# Nanobody design against a dUTPase-like domain-containing protein from Tetranychus urticae

Target sequence: MSFIYCKCSSTPSIIAQAKDKLGYIIYSTADVKLSPNQSAIIKTGIRLKPPQSTFVQCSASPNLLNRSVFVIAPVIKNTFDDEFIIILHNFNNSVVAINAYDELALITLCRAEVSTWTHLPILENFAD

Starting nanobody, numbered sequentially along the chain: QVQLVESGGGLVQAGGSLRLSCAASGSDFSTLMLGWYRQAPGKQRELVAAITSGGRTLYADSVKGRFTLSRDNAKNTVYLQMNSLKPEDTAVYYCNVHTRNDYWGQGTQVTVSS

Here is the predicted structure of the unmutated complex.
């Protein structure tokens, strides 16, 4: 099972399979300096299309986490049709510099269970 | 629009070294981001190493410390120095220019015997 991607800028990120094959590494497309408590957006120059009933999860590289830089990305579903972006936030007390094509994040393909939710207006016991 | 010619592949014993070359033409070489990918039989093509126009390198974890990528803008060439070769490095090695529409060379075979 794989997701399809395409490049949508002249300087897109590189996508490389992680050594353990549990995901793909996304590299920064830009030089960014983050002051303490500053956020920035990294446009990856790629678009992703995961299979139905799946989504793409994005997790920060260990190097960024060790420097207290957090990575947030939108959930990428089969219906998402926009450039993949990554949001960085510096929780450190010092400036953190990220260079273009540094390892930024790991993206993984995750399965989502299709479910329905039942409202229980009177809650006595959860039986069964 | 960009033409890539790989050379330097061959047969080598484990622990040995090879140097791959990729000569580029048809574009301003100094502005290109180039890389090497490899594909073993029955496997997907995987990144080995890449070098930016400014000379910054990145390496797959499997080759870090053993492979070194460099560029010579005067010769329009990138070089992949492969040391401490292992049988699992056996593959066809492809040169690549990383753009919206990737350009690929025809590949050069590297075979590492045990």
């Amino acid at each position: 099972m794989s997701f399809i991607y395409c490049k949508c800028s002249s300087t897109p990120s590189i996508i490389a399979q992680a050594k353990d094959k549990l995901g793909y590494i996304i590299y920064s497309t830009a030089d960014v300096k983050l002051s303490p408590n500053q956020s920035a957006i990294i446009k990856t120059g790629i678009r992703l299309k995961p299979p139905q009933s799946t989504f793409v999860q994005c997790s920060a590289s260990p190097n960024l986490l060790n420097r207290s830089v957090f990575v947030i990305a939108p959930v990428i579903k089969n219906t998402f049709d926009d450039e993949f972006i990554i949001i960085l936030h510096n929780f450190n007390n010092s400036v953190v510099a990220i260079n273009a094509y540094d390892e930024l994040a790991l993206i993984t393909l995750c399965r989502a269970e299709v479910s329905t939710w039942t409202h229980l207006p009177i809650l006595e016991n959860f039986a069964d | 629009q960009v033409q890539l010619v790989e050379s330097g592949g061959g047969l080598v014993q484990a622990g040995g070294s090879l140097r791959l070359s990729c000569a580029a033409s048809g574009s301003d070489f100094s502005t290109l981001m180039l890389g090497w990918y490899r594909q073993a039989p029955g496997k997907q093509r995987e990144l080995v190493a890449a070098i930016t126009s400014g000379g910054r390198t990145l390496y797959a974890d499997s080759v870090k410390g053993r492979f070194t990528l460099s560029r010579d803008n005067a010769k329009n060439t990138v070089y992949l120095q492969m040391n401490s070769l292992k049988p699992e490095d056996t593959a066809v090695y492809y040169c690549n220019v990383h753009t919206r529409n990737d350009y690929w060379g025809q590949g050069t075979q590297v075979t590492v015997s045990s």

All structures and outcomes here came from computation, and no affinity was measured.

## The CDR loops at target Y101 and K7

Round 1 made the binder swaps T52->L, H98->G and R100->Q. T52 had rested on target Y101, H98 had touched target I14 and hydrogen-bonded to K7 and the backbone of P12 and S13, and R100 had lain along target C8 and S9, bonding to the C8 backbone. The set was a predicted loss for binding and was dropped. No reliable pose emerged. Glycine could not supply the histidine's side-chain bonds, a plausible cost, though the three swaps could not be separated.

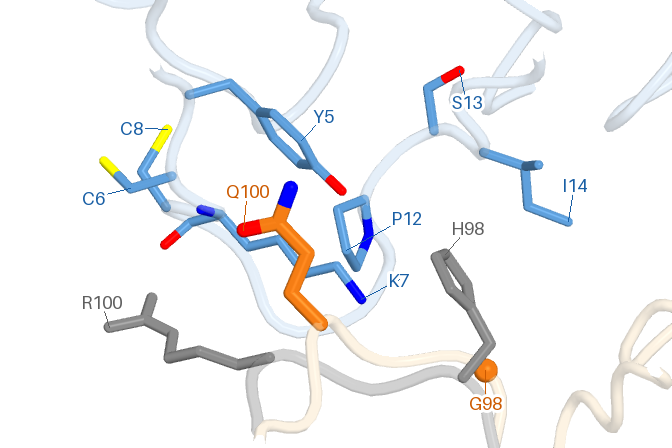
H98->G and R100->Q near target K7, C8, P12 and I14, overlaid on the earlier pose, with old side chains gray, new ones orange and target residues blue. Each close-up shows one of several predicted models, with close polar atoms joined by dashes; the discussion ignores those that don't recur across predictions.

Round 2 tried M33->Q in CDR1 and T52->S in CDR2. Both old residues had touched target Y101, and M33 also reached I14. For this binder, predicted association was favored over the starting design, and both swaps were kept. Q33 hydrogen-bonded to Y101, as did the backbones of binder S52 and I51, while binder A50 met Y101 and L58 met I14. Binder R56 and T99 each lost a hydrogen bond. The smaller serine may have let CDR2 settle against the tyrosine, but the credit belonged to the pair.

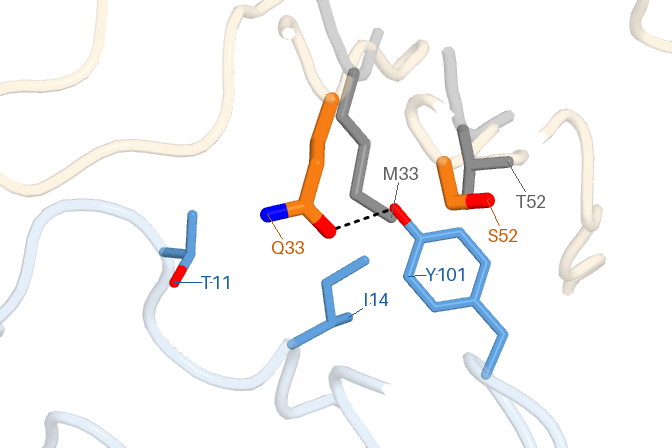
M33->Q and T52->S with target T11, I14 and Y101.

Round 3 evaluated A50->G and D102->E in the binder, where A50 had contacted target Y101 and D102 had formed a salt bridge with target K7. The result was predicted to bind far more loosely than the best design so far and was discarded. Its placement was uncertain. Glycine may have left a gap beside Y101, or the longer glutamate may have misplaced the charge.

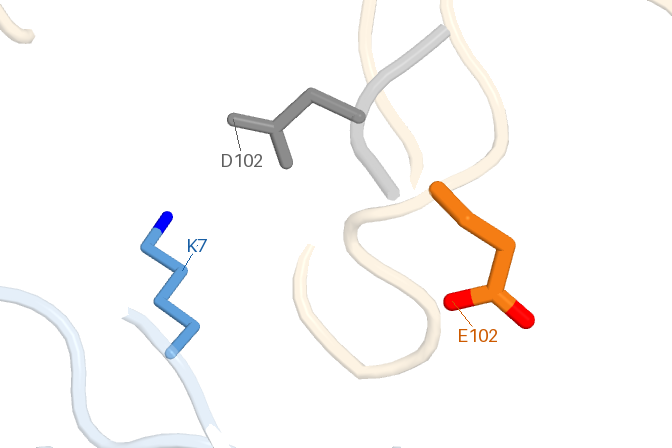
D102->E with target K7.

Round 4 combined R56->G, H98->Y and R100->N. Binder R56 had a salt bridge to target D31, a hydrogen bond to N99 and contact with A100. H98 sat against target I14, and R100 ran along C8 and S9, pairing backbones with S9. This was a large predicted loss, and none of it was kept. The model gave no trustworthy pose. Removing the arginine's charge and reach at 56 was a likely contributor, though tyrosine might also have crowded position 98.

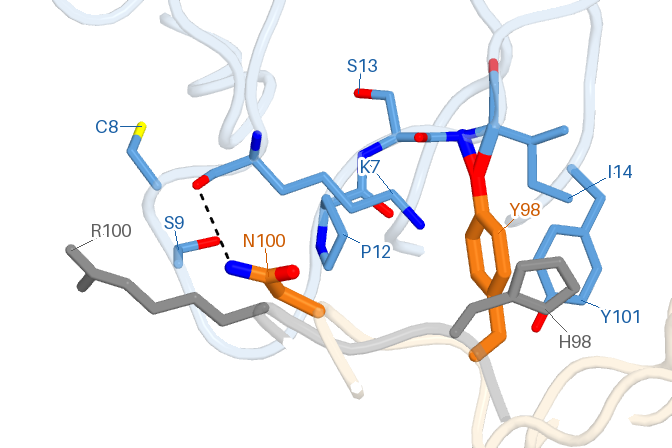
H98->Y and R100->N with target K7, C8, S9 and I14.

Round 5 introduced I51->G, S52->I and T99->Y. The binder backbone at 51 and 52 had hydrogen-bonded to target Y101, and T99 to the backbone of target S10. Predicted association was strongly disfavored relative to the best design so far, so the round 2 design stayed. The variant could not be placed with confidence. Backbone bonds need a close approach, which a branched isoleucine at 52 or a flexible glycine at 51 could have disturbed, and tyrosine was much bulkier than the threonine it replaced.

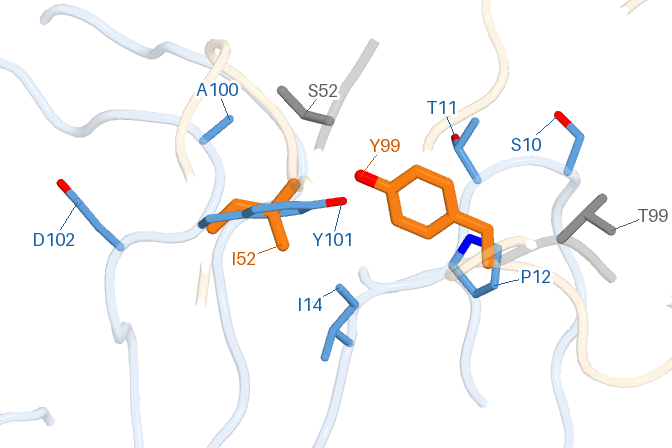
T99->Y and S52->I near target S10, T11 and Y101, overlaid on the earlier pose.

Round 6 tested S52->N and R100->E. Binder S52 had lain against target Y101 with a backbone hydrogen bond, and R100 against target C8 and S9. The resulting binder was predicted to be tighter and became the best design so far. N52 preserved the serine's contacts, while E100 kept the backbone pairing with S9 and now touched K7. Binder A50 gained contact with I14 and R56 with Y101, although I51 and T99 lost hydrogen bonds. An acid probably suited the neighborhood of K7 better than an arginine, but E100 showed no salt bridge and was not tested alone.

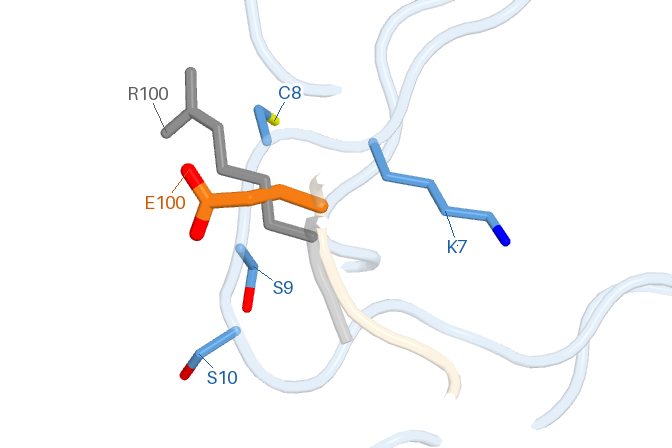
R100->E with target K7, C8, S9 and S10.

## The I14, Y27 and Y101 patch and its surroundings

Round 7 made three CDR2 swaps, A50->D, G55->S and L58->Y. A50 had touched target I14 and Y101, L58 had touched those two and Y27, and G55 had no lasting contact. Together they were a predicted gain and were carried forward. D50 added a hydrogen bond to Y101, Y58 covered the same three residues as leucine, and S55 stayed unengaged. Binder Q33 moved from I14 and Y101 to T11, and framework D61 formed a salt bridge with target K19. Aspartate seemed to take over as the polar partner of Y101, while a ring at 58 may have fitted the hydrophobic patch more fully.

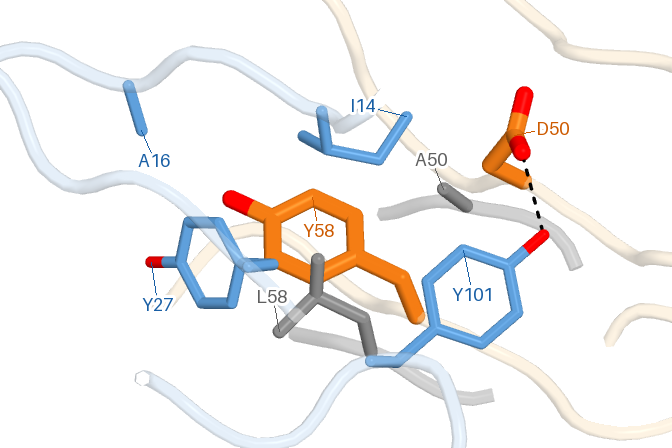
L58->Y and A50->D with target I14, A16, Y27 and Y101.

Round 8 tried L32->Y and N101->D, at binder positions that had no steady contact with the target. Predicted association was on par with the best design so far, and the pair was not adopted. Neither new residue engaged the target, which probably explained the flat result, although binder H98 stopped packing against K7.

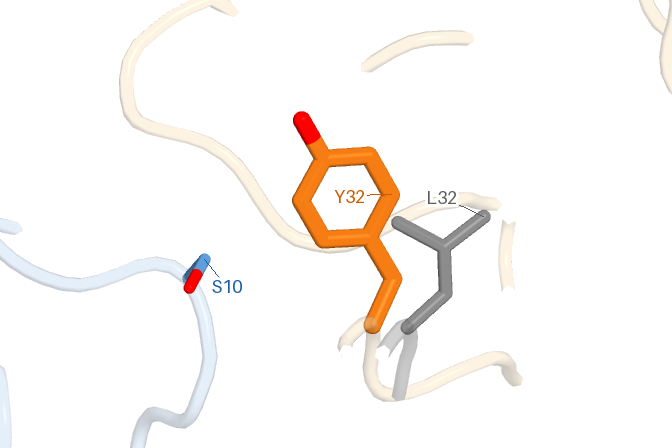
L32->Y with target S10.

Round 9 evaluated I51->L, N52->I and D102->Q. Binder I51 had only grazed target Y101, N52 had leaned on it and bonded to it through the backbone, and D102 had paired with target K7. The variant was predicted to bind much more loosely and was set aside. No dependable pose was found. Glutamine removed the charge behind the salt bridge, and isoleucine at 52 had also featured in round 5, so both were suspects.

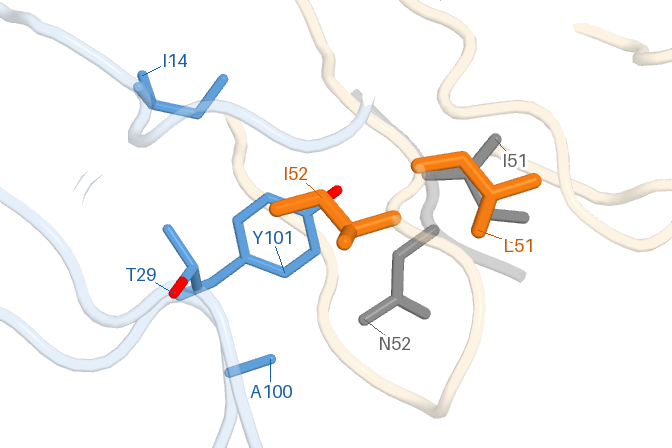
N52->I and I51->L near target I14, A100 and Y101, overlaid on the earlier pose.

Round 10 made the conservative swaps I51->M, R56->K and Y58->F. Binder I51 had brushed target Y101, and Y58 had covered I14, Y27 and Y101. R56 had spanned target D31, N99, A100 and Y101, with a salt bridge to D31 and a hydrogen bond to N99. The set was a predicted loss and was not kept. M51 and F58 reproduced the old contacts. K56 held on to D31 and Y101 but lost N99 and A100, suggesting that arginine's broad, multi-donor tip offered more than charge alone.

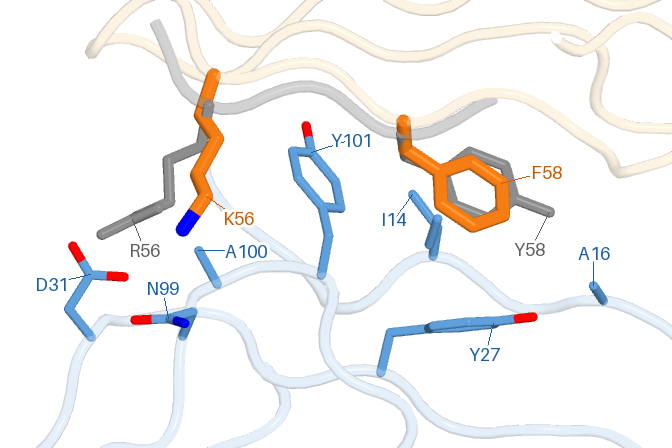
R56->K and Y58->F with target I14, Y27, D31, N99 and Y101.

Round 11 changed two of those positions differently, with R56->Q and Y58->R. These replaced the binder's partner for target D31 and N99 and its ring over I14, Y27 and Y101. Predicted association was heavily disfavored, and the round 7 design remained. The binding mode was unresolved. Glutamine could not form the salt bridge, and arginine would have brought charge onto a largely hydrophobic patch, so either could have been responsible.

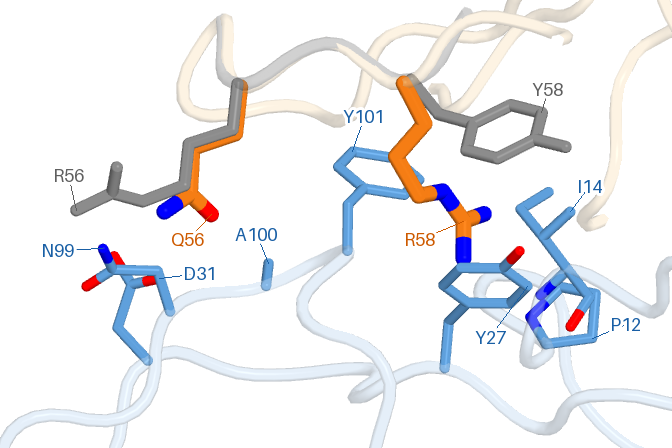
R56->Q and Y58->R near target I14, Y27, D31 and Y101, overlaid on the earlier pose.

Round 12 tested D50->F and N96->Q. Binder D50 had sat against target I14 and hydrogen-bonded to Y101, while N96 had only skimmed K7. The resulting binder was predicted to be far looser and was dropped. It had no reliable pose. Phenylalanine probably overfilled a space that had accommodated alanine and aspartate, and it could not make the hydrogen bond, though a cost from Q96 was not excluded.

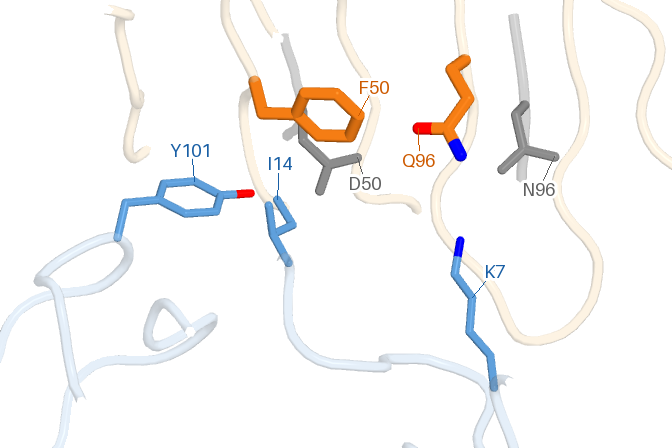
D50->F and N96->Q with target K7, I14 and Y101.

## CDR3 along target K7 to P12, and CDR2 beside it

Round 13 paired Y58->G with T99->H. Binder Y58 had covered target I14, Y27 and Y101, and T99 had been in marginal contact with K7. This was a large predicted loss, and neither swap was retained. The pose was again uncertain. Glycine would have left the hydrophobic patch bare, and histidine, like tyrosine before it, may have been too large for position 99.

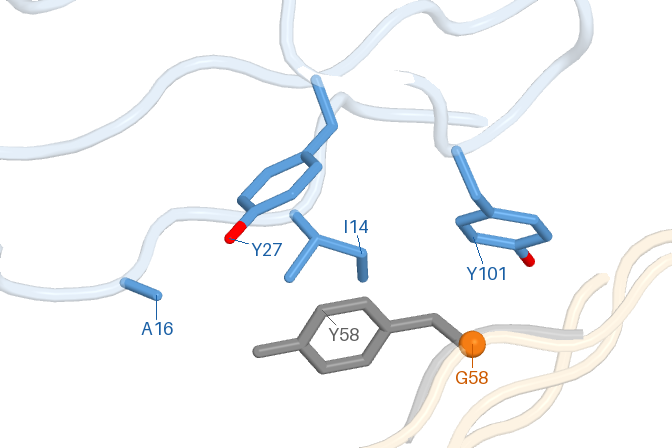
Y58->G near target I14, A16, Y27 and Y101, overlaid on the earlier pose.

Round 14 made L32->Y, T99->S and N101->D. Of the old binder residues, only T99 had reached the target, lightly, at K7. Predicted association was favored over the best design so far, and all three swaps were kept. Y32 and D101 again made no steady contact, while S99 brushed target K7, S9 and S10. Since the other two swaps had been neutral in round 8, the comparison pointed to T99->S, at least in their company. Such faint contacts did not explain the gain, though a smaller side chain may have eased the fit of CDR3.

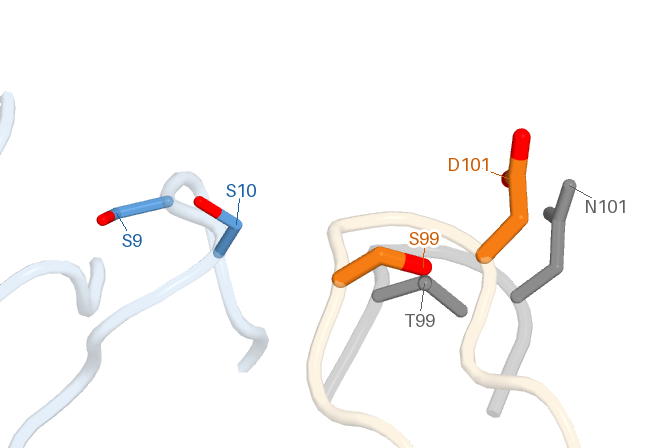
T99->S and N101->D with target S9 and S10.

Round 15 evaluated D50->V, N52->W and H98->Q. Binder D50 and N52 had both touched and hydrogen-bonded to target Y101, and H98 had bonded to K7 and rested on P12. The variant was predicted to be a much looser binder and was discarded. No convincing pose was obtained. Valine lacked a polar group for Y101, tryptophan probably crowded it, and glutamine lacked the histidine's ring, but their separate effects were unknown.

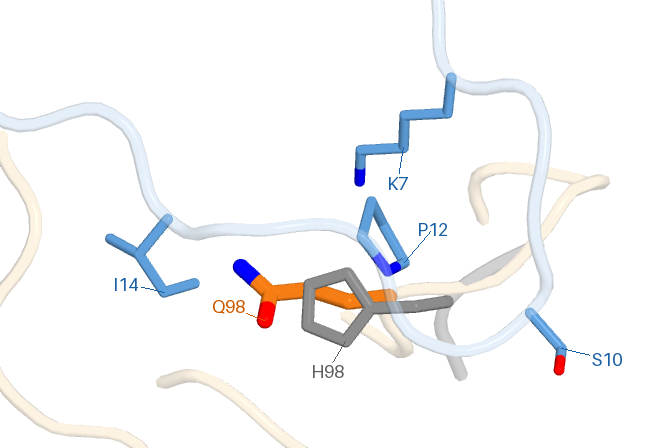
H98->Q with target K7, S10, P12 and I14.

## The complex as a whole

The round 14 design was the best overall, with a confidently modelled interface and far better predicted binding than the start. It carried L32->Y, M33->Q, A50->D, T52->N, G55->S, L58->Y, T99->S, R100->E and N101->D.

Final sequence: QVQLVESGGGLVQAGGSLRLSCAASGSDFSTYQLGWYRQAPGKQRELVADINSGSRTYYADSVKGRFTLSRDNAKNTVYLQMNSLKPEDTAVYYCNVHSEDDYWGQGTQVTVSS

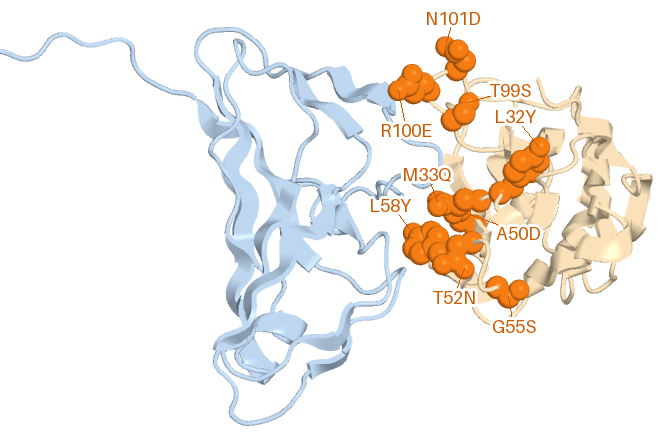
The final complex, with the target pale blue, the binder pale orange and side chains that differ from the start as orange spheres.

## What this target wants from a binder

The predictions favored a CDR2 fitted closely around target Y101. That meant aspartate at binder position 50 for a hydrogen bond, a compact polar residue such as asparagine at 52, and backbone bonds from 51 and 52. Tyrosine at 58 covered target I14, Y27 and Y101, with framework L47 also on I14, and Q33 bonded to the target backbone at P12.

Around this core, the predictions favored complementary charges: binder R56 for target D31 and N99, D61 for K19, and D102 for K7. In CDR3 they also favored histidine at 98 against target K7 and P12, a small serine at 99, and glutamate at 100 beside C8.

The swaps to avoid, judging from predicted losses, were large hydrophobic residues at 50 or 52, rings at 99, glycine at contact positions, arginine at 58, and replacements for R56, H98 or D102, even similar ones. Every round changed several residues, so these preferences were mostly inferred from combinations.